The starting design is a nanobody set against a bacterial Ner winged helix-turn-helix DNA-binding domain-containing protein. All structures and binding changes described here are a computational model's predictions rather than observations. Residues are numbered sequentially along each chain, not by an antibody scheme.

Target: MSHQGMHPEDIKAAIRKRGVTLTELSVSLGYSEATVRNALIKPMPSVEPLIAKFIGKTLHEIWPDRWDKENIRIRPKTNRRKSKQSKTVRHCKK

Starting nanobody: EVQLVESGGGLVQAGGSLRLSCVASGIISSTDPMAWYRQPPGNERDWVATIKGSKTKYADSVKGRFTVSRDNAKNTLYLQMNSLEPEDTATYYCWDPLDLIWGQGTLVTVSS

The nanobody's framework residues Tyr37 and Trp47, with Thr50 of CDR2, lie along the target helix bearing Glu24, Val27 and Ser28. Pro33 and Ala35 of CDR1 touch the same helix, and Lys57 of CDR2 rests on target Gly30 and Tyr31. In CDR3, Trp95, Pro97, Leu98 and Leu100 cover a largely nonpolar surface that includes target Val20, Leu29, Leu50 and Phe54, flanked by Arg18 and Lys53. Each mutant is made from, and compared with, the best design so far, called the incumbent.

## Mutant 1: P97L

P97L leaves predicted binding about the same. In CDR3, Pro97 rests on target Ser28 and Leu29, whereas leucine reaches target Lys53 and Phe54. Binder Asp32 gains a salt bridge to Lys53, but binder Leu98 loses target Leu29 and Leu50, so gains and losses may cancel. The starting design remains the incumbent.

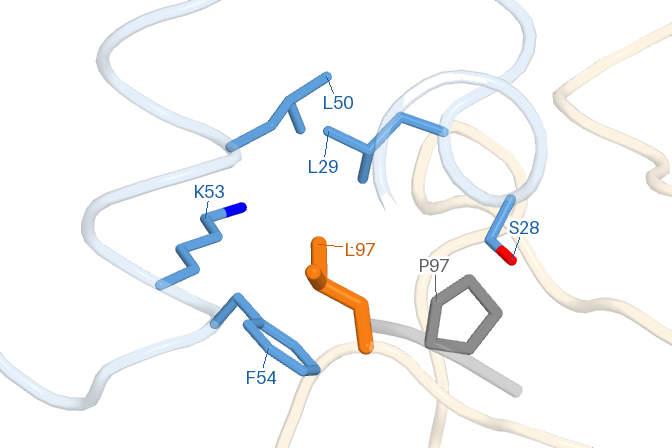
P97L, with the old side chain in gray, the new one in orange, and target Ser28, Leu29, Leu50, Lys53 and Phe54 in blue. These views use one predicted model apiece and draw its polar contacts as dashes; the text follows the consensus of the predictions, so the two can differ.

## Mutant 2: P97I

P97I is predicted to bind better. Isoleucine keeps proline's contact with target Ser28 and trades Leu29 for Leu25 and Phe54. Binder Arg45 gains a salt bridge to target Glu24, although binder Trp95 and Ala35 give up some packing. Since leucine brings no gain, isoleucine's branch near the backbone may be what suits this spot. The edit is carried forward.

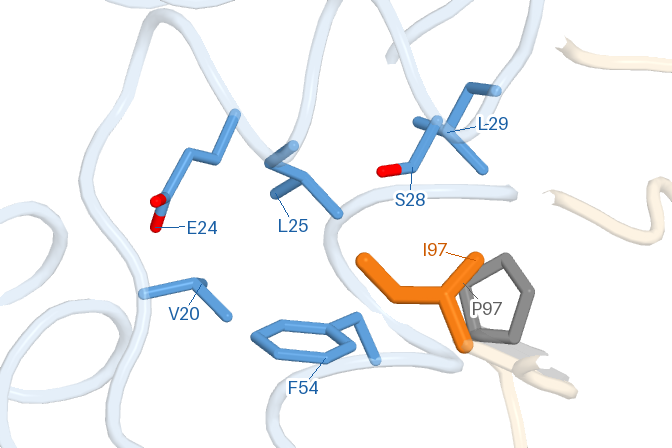
P97I beside target Leu25, Ser28, Leu29 and Phe54.

## Mutant 3: L98F+D99N

L98F+D99N is expected to enhance affinity. In CDR3, Leu98 touches target Leu29 and Lys53, and the broader phenylalanine ring adds Leu50 and Phe54. Binder position 99 has no lasting contact as either residue. Elsewhere, binder Asp32 pairs with target Lys53, and binder Thr50 hydrogen-bonds to the target's Ser28 backbone. Fuller nonpolar coverage is a plausible cause, but removing a negative charge may also matter. Both edits join the incumbent.

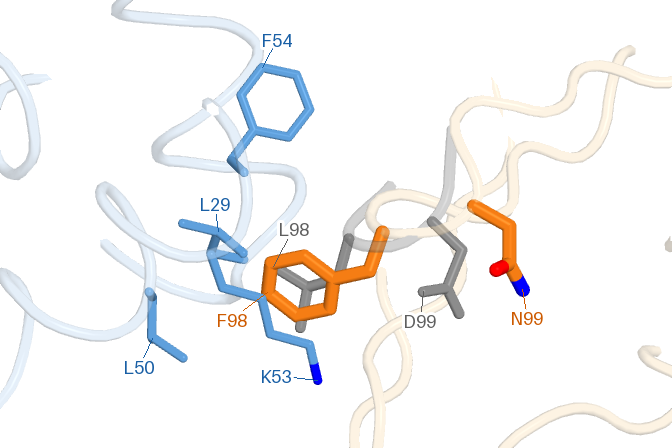
L98F+D99N near target Leu29, Leu50, Lys53 and Phe54.

## Mutant 4: F98R

F98R is predicted to bind far worse and is dropped. The model cannot place this mutant reliably, so its contacts are unknown. Arginine would presumably put a positive charge on the greasy target patch that the ring covers, next to the target's positive Lys53.

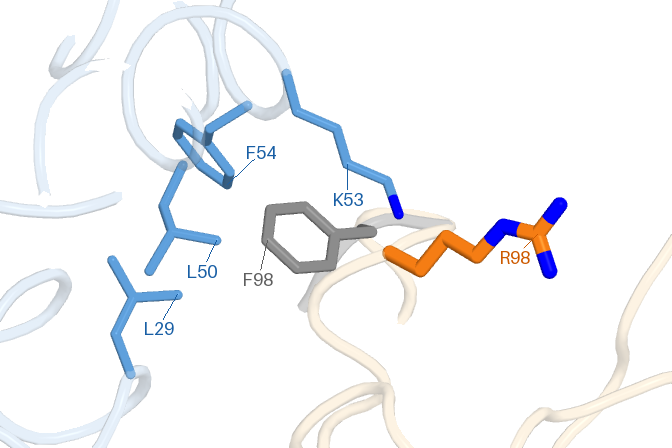
F98R laid onto the incumbent's pose, with target Leu29, Leu50, Lys53 and Phe54.

## Mutant 5: I97L+F98H

I97L+F98H is far inferior by the score. Binder residue 97 leaves target Ser28 for Leu50 and Lys53 while keeping Phe54, and His98 retains only Lys53 from the phenylalanine's contacts. A smaller, more polar ring probably covers the patch poorly, though either edit could contribute. Neither is kept.

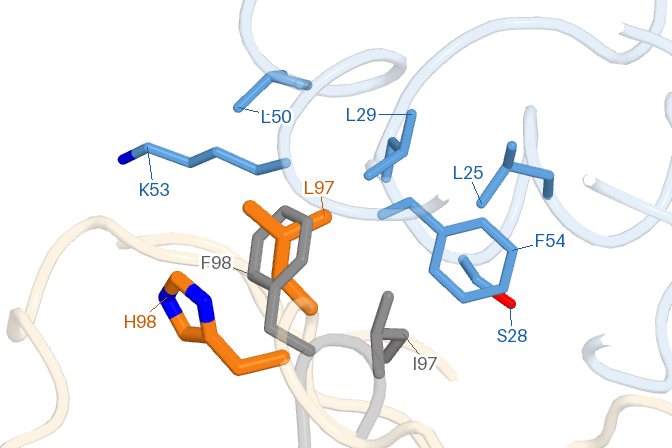
I97L+F98H among target Ser28, Leu29, Leu50, Lys53 and Phe54.

## Mutant 6: T50S

With T50S, predicted affinity is essentially unchanged. Like threonine, serine at this CDR2 position hydrogen-bonds to the backbone of target Val27 and Ser28 and lies against Ser28. Threonine's methyl group therefore seems dispensable, but with nothing gained the incumbent stands.

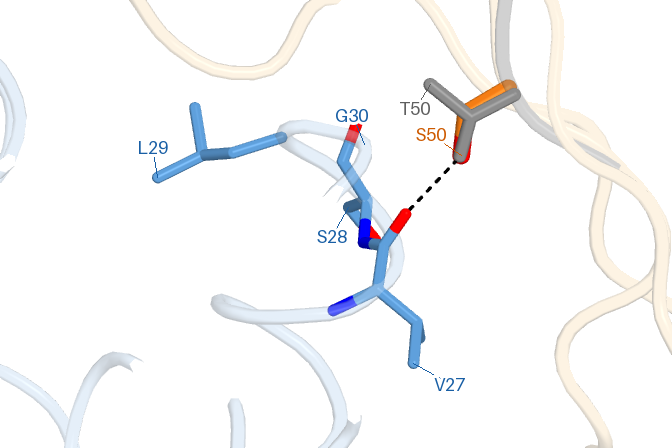
T50S next to target Val27 and Ser28.

## Mutant 7: F98M

F98M is expected to reduce affinity. Methionine reaches the same target residues as phenylalanine, and only binder Tyr37's packing on target Glu24 is lost, so the contacts explain little. A flexible chain may fill the patch less snugly than a flat, rigid ring. Phe98 stays.

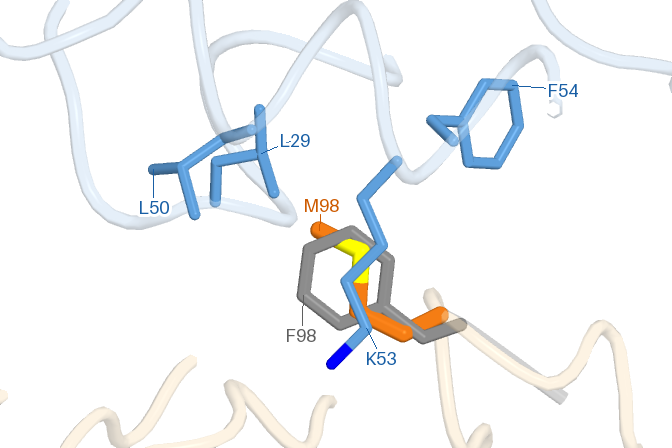
F98M against target Leu29, Leu50, Lys53 and Phe54.

## Mutant 8: K57N+I97A

K57N+I97A is predicted to bind much worse, and its position on the target is uncertain. In the incumbent, Lys57 lies on target Gly30 and Tyr31, and Ile97 on target Ser28 and Phe54. Shortening both side chains could remove packing at separate sites, but their effects cannot be told apart. The pair is discarded.

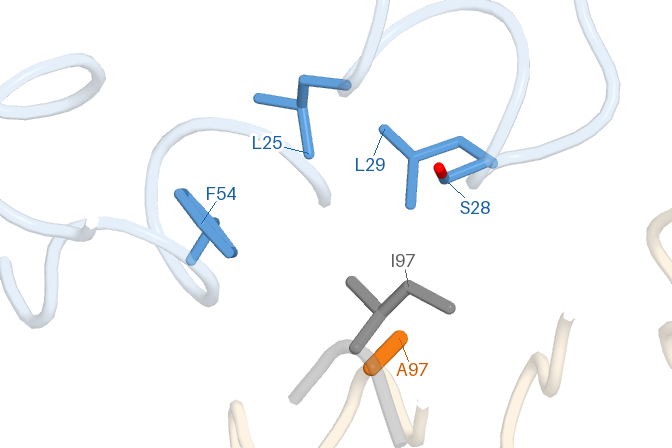
The I97A edit laid onto the incumbent's pose, near target Leu25, Ser28, Leu29 and Phe54.

## Mutant 9: A35S

A35S scores about level with the incumbent. In CDR1, Ala35 only grazes target Ser28, and serine just brushes Val27 and Ser28. Binder Trp95 gains a hydrogen bond to Ser28, while binder Tyr37 and Arg45 lose theirs to the target backbone. The added hydroxyl appears to bring no net benefit and is not adopted.

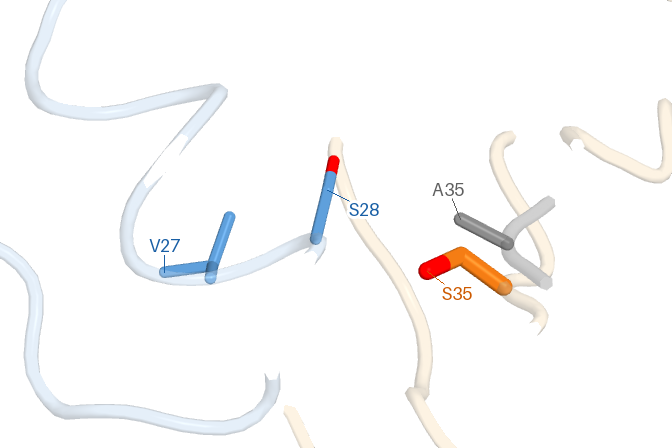
A35S near target Val27 and Ser28.

## Mutant 10: F98W

F98W makes little difference to predicted binding. Tryptophan covers target Leu29, Leu50, Lys53 and Phe54 as phenylalanine does, suggesting room for a larger aromatic ring. Binder Trp95 and Ile97 gain contacts, but binder Asp32 loses its salt bridge and binder Thr50 its hold on target Ser28. The incumbent keeps phenylalanine.

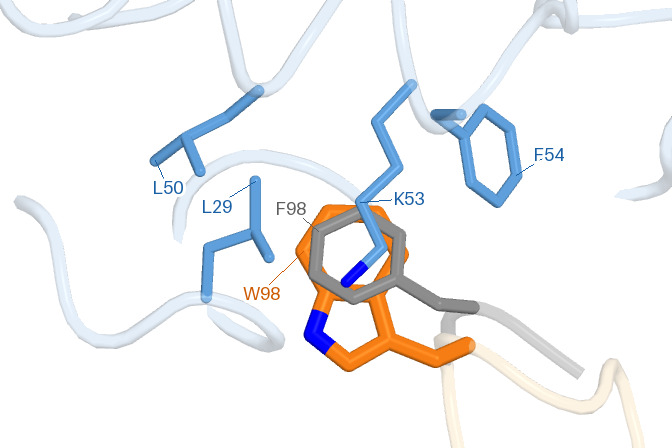
F98W over target Leu29, Leu50, Lys53 and Phe54.

## Mutant 11: T50V+K52A

T50V+K52A is inferior by the score and is set aside. Valine resembles threonine in shape and still touches target Ser28, but without a hydroxyl it loses the backbone hydrogen bonds. Also in CDR2, alanine gives up Lys52's faint contact with target Leu29 and Leu50. The missing hydroxyl is a likely cause, given that serine is tolerated, but K52A may share responsibility.

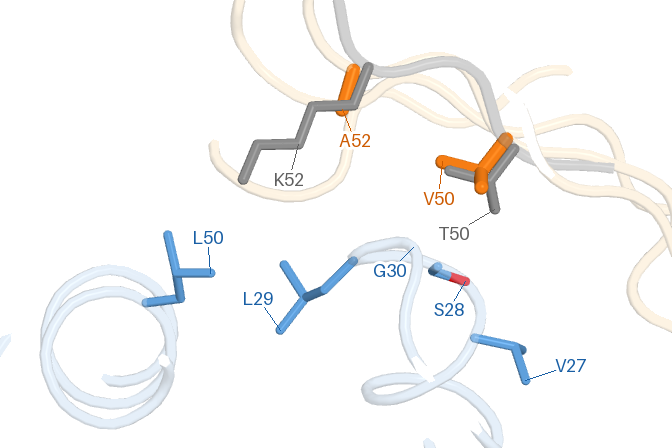
T50V+K52A with target Val27, Ser28, Leu29 and Leu50.

## Mutant 12: L100N

L100N is predicted to bind better. Asparagine preserves this CDR3 leucine's packing on target Arg18 and Phe54 and adds a hydrogen bond to the Arg18 backbone. That bond plausibly outweighs the packing lost between binder Pro33 and target Leu29, and between binder Lys57 and target Tyr31. This mutant becomes the incumbent.

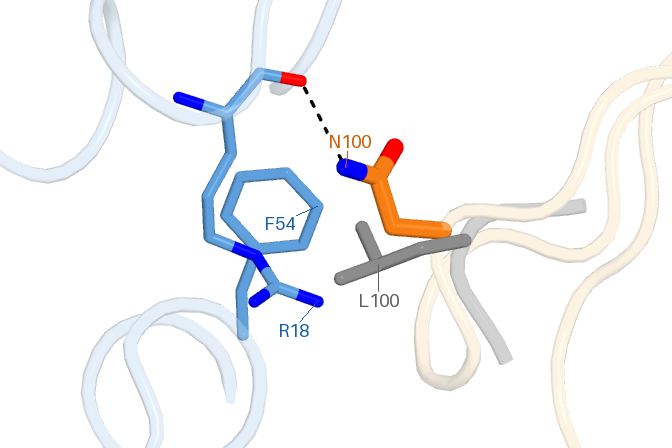
L100N beside target Arg18 and Phe54.

## Mutant 13: I97F+N100W

I97F+N100W is expected to reduce affinity sharply, and no dependable binding arrangement emerges. Binder Ile97 and Asn100 both touch target Phe54, so larger rings at both positions may crowd it. The hydrogen bond to target Arg18 could also be lost. The incumbent is unchanged.

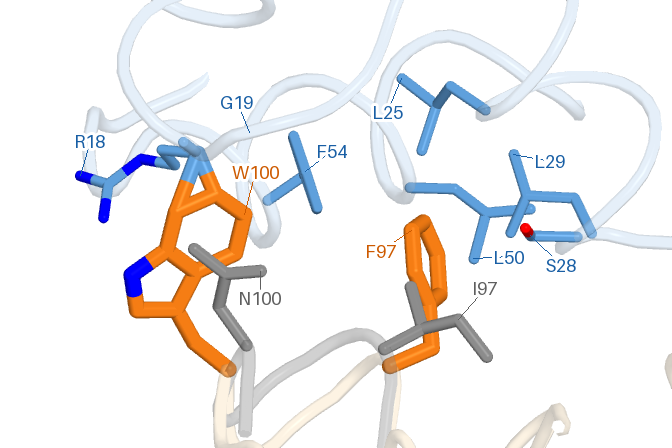
I97F+N100W laid out near target Arg18, Ser28, Leu29 and Phe54.

## Mutant 14: T50W

T50W is predicted to bind far worse. Tryptophan spreads across target Ser28, Leu29 and Gly30 and still hydrogen-bonds to the Ser28 backbone, but threonine's bond to target Val27 is gone. Touching more residues need not mean fitting better, and this CDR2 site seems to prefer a small hydroxyl group close to the helix. Thr50 is retained.

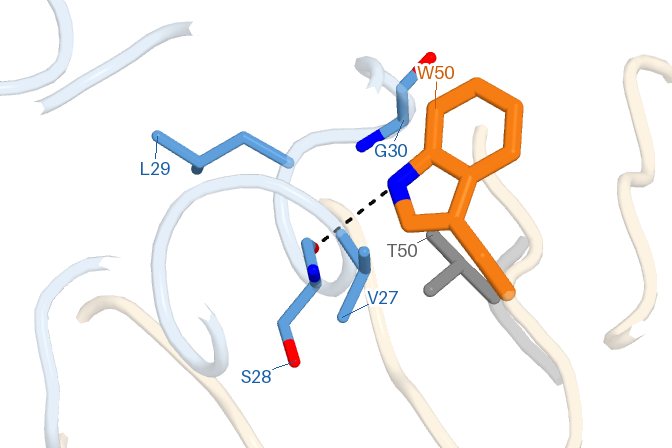
T50W against target Val27, Ser28, Leu29 and Gly30.

## Mutant 15: P33R

For P33R, the model predicts much the same affinity. In CDR1, Pro33 now makes only glancing contact with target Ser28 and Leu29. Arginine hydrogen-bonds to the Leu29 backbone and reaches target Leu50, but neighboring binder Asp32 loses its salt bridge to target Lys53. The exchange appears even, and proline stays.

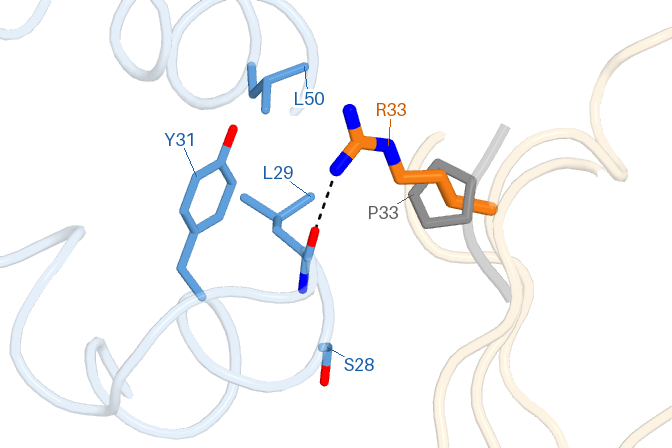
P33R near target Ser28, Leu29 and Leu50.

## Mutant 16: F98I

F98I is markedly inferior by the score. Isoleucine touches only target Lys53, giving up Leu29, Leu50 and Phe54, and binder Tyr37 loses its hold on target Glu24. New packing elsewhere does not compensate. Being nonpolar is apparently not enough here, as the short, branched chain lacks the ring's reach. The edit is rejected.

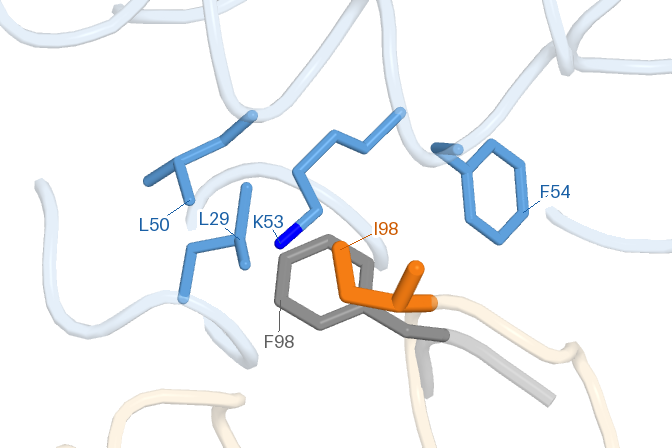
F98I with target Leu29, Leu50, Lys53 and Phe54.

## Mutant 17: I97R+F98N

I97R+F98N is expected to reduce affinity greatly, with no trustworthy placement on the target. The edits replace adjacent nonpolar CDR3 side chains with charged and polar ones, which probably suit target Leu29, Leu50 and Phe54 poorly. Their separate effects are unknown, and neither is carried forward.

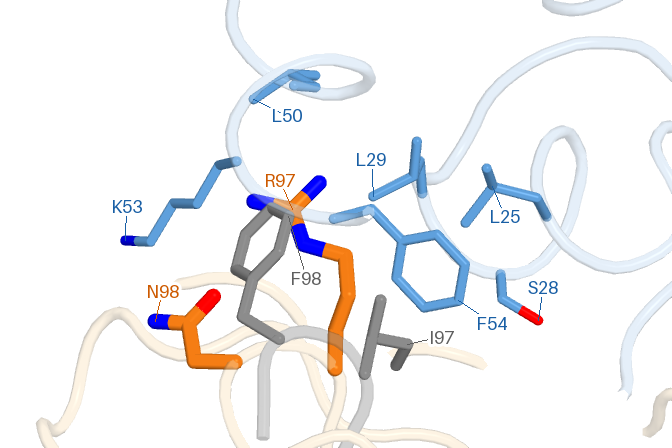
I97R+F98N laid onto the incumbent's pose, with target Ser28, Leu29, Leu50, Lys53 and Phe54.

## Mutant 18: P33K

P33K is predicted to bind much worse, and the model finds no convincing way to seat it. Positive charge or the loss of proline alone cannot explain this, because arginine is tolerated at this CDR1 position. Lysine may be unable to reproduce arginine's contacts, but the cause is unresolved. The incumbent stands.

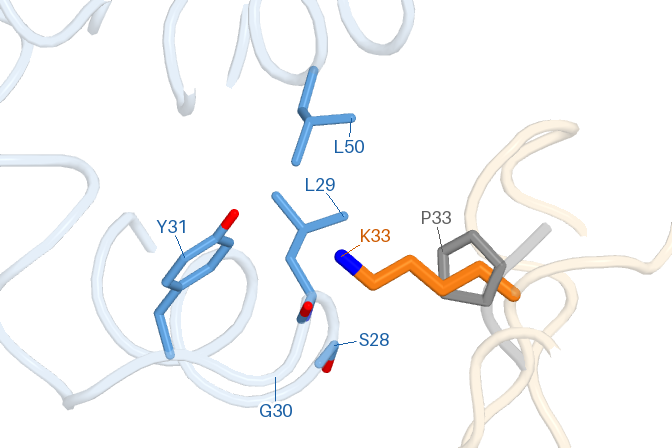
P33K laid onto the incumbent's pose, near target Ser28, Leu29 and Leu50.

## The final design

The best design is mutant 12, carrying P97I+L98F+D99N+L100N, all in CDR3. It is predicted to bind far better than the starting nanobody, and its interface is modelled with confidence.

Final nanobody: EVQLVESGGGLVQAGGSLRLSCVASGIISSTDPMAWYRQPPGNERDWVATIKGSKTKYADSVKGRFTVSRDNAKNTLYLQMNSLEPEDTATYYCWDIFNNIWGQGTLVTVSS

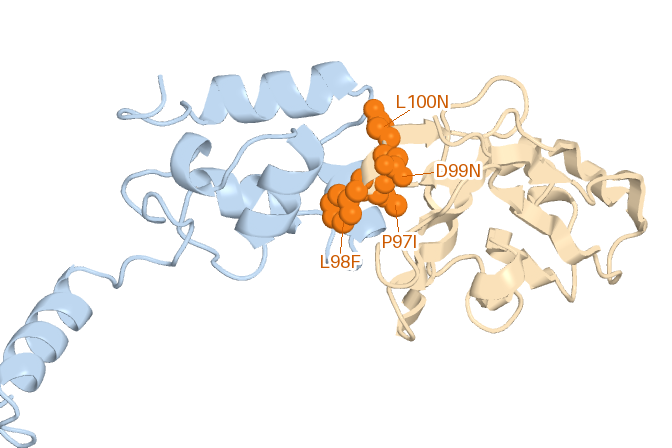
The final complex, with the target in pale blue, the binder in pale orange and the side chains that differ from the start as orange spheres.

## What the target wants

The predictions favor a nonpolar center in CDR3 with polar contacts around it. Binder position 98 does best with a large aromatic, phenylalanine or tryptophan, spanning target Leu29, Leu50, Lys53 and Phe54. Isoleucine is the preferred residue tried at binder position 97, joining Trp95 against target Ser28 and Phe54. At binder position 100, asparagine keeps its packing while hydrogen-bonding to the target's Arg18 backbone.

Binder position 50 favors threonine or serine, facing the backbone of target Val27 and Ser28. The final model also has salt bridges from binder Asp32 to target Lys53 and from binder Arg45 to target Glu24, with binder Tyr37, Trp47 and Lys57 contacting the target from Glu24 to Gly30. None of these is tested by an edit of its own.

The predictions argue against arginine, isoleucine or methionine at binder position 98, tryptophan at 50 and lysine at 33. With less certainty, because the edits come in pairs, they also discourage polar residues at 97 and 98, large rings at both 97 and 100, and removal of the hydroxyl at 50.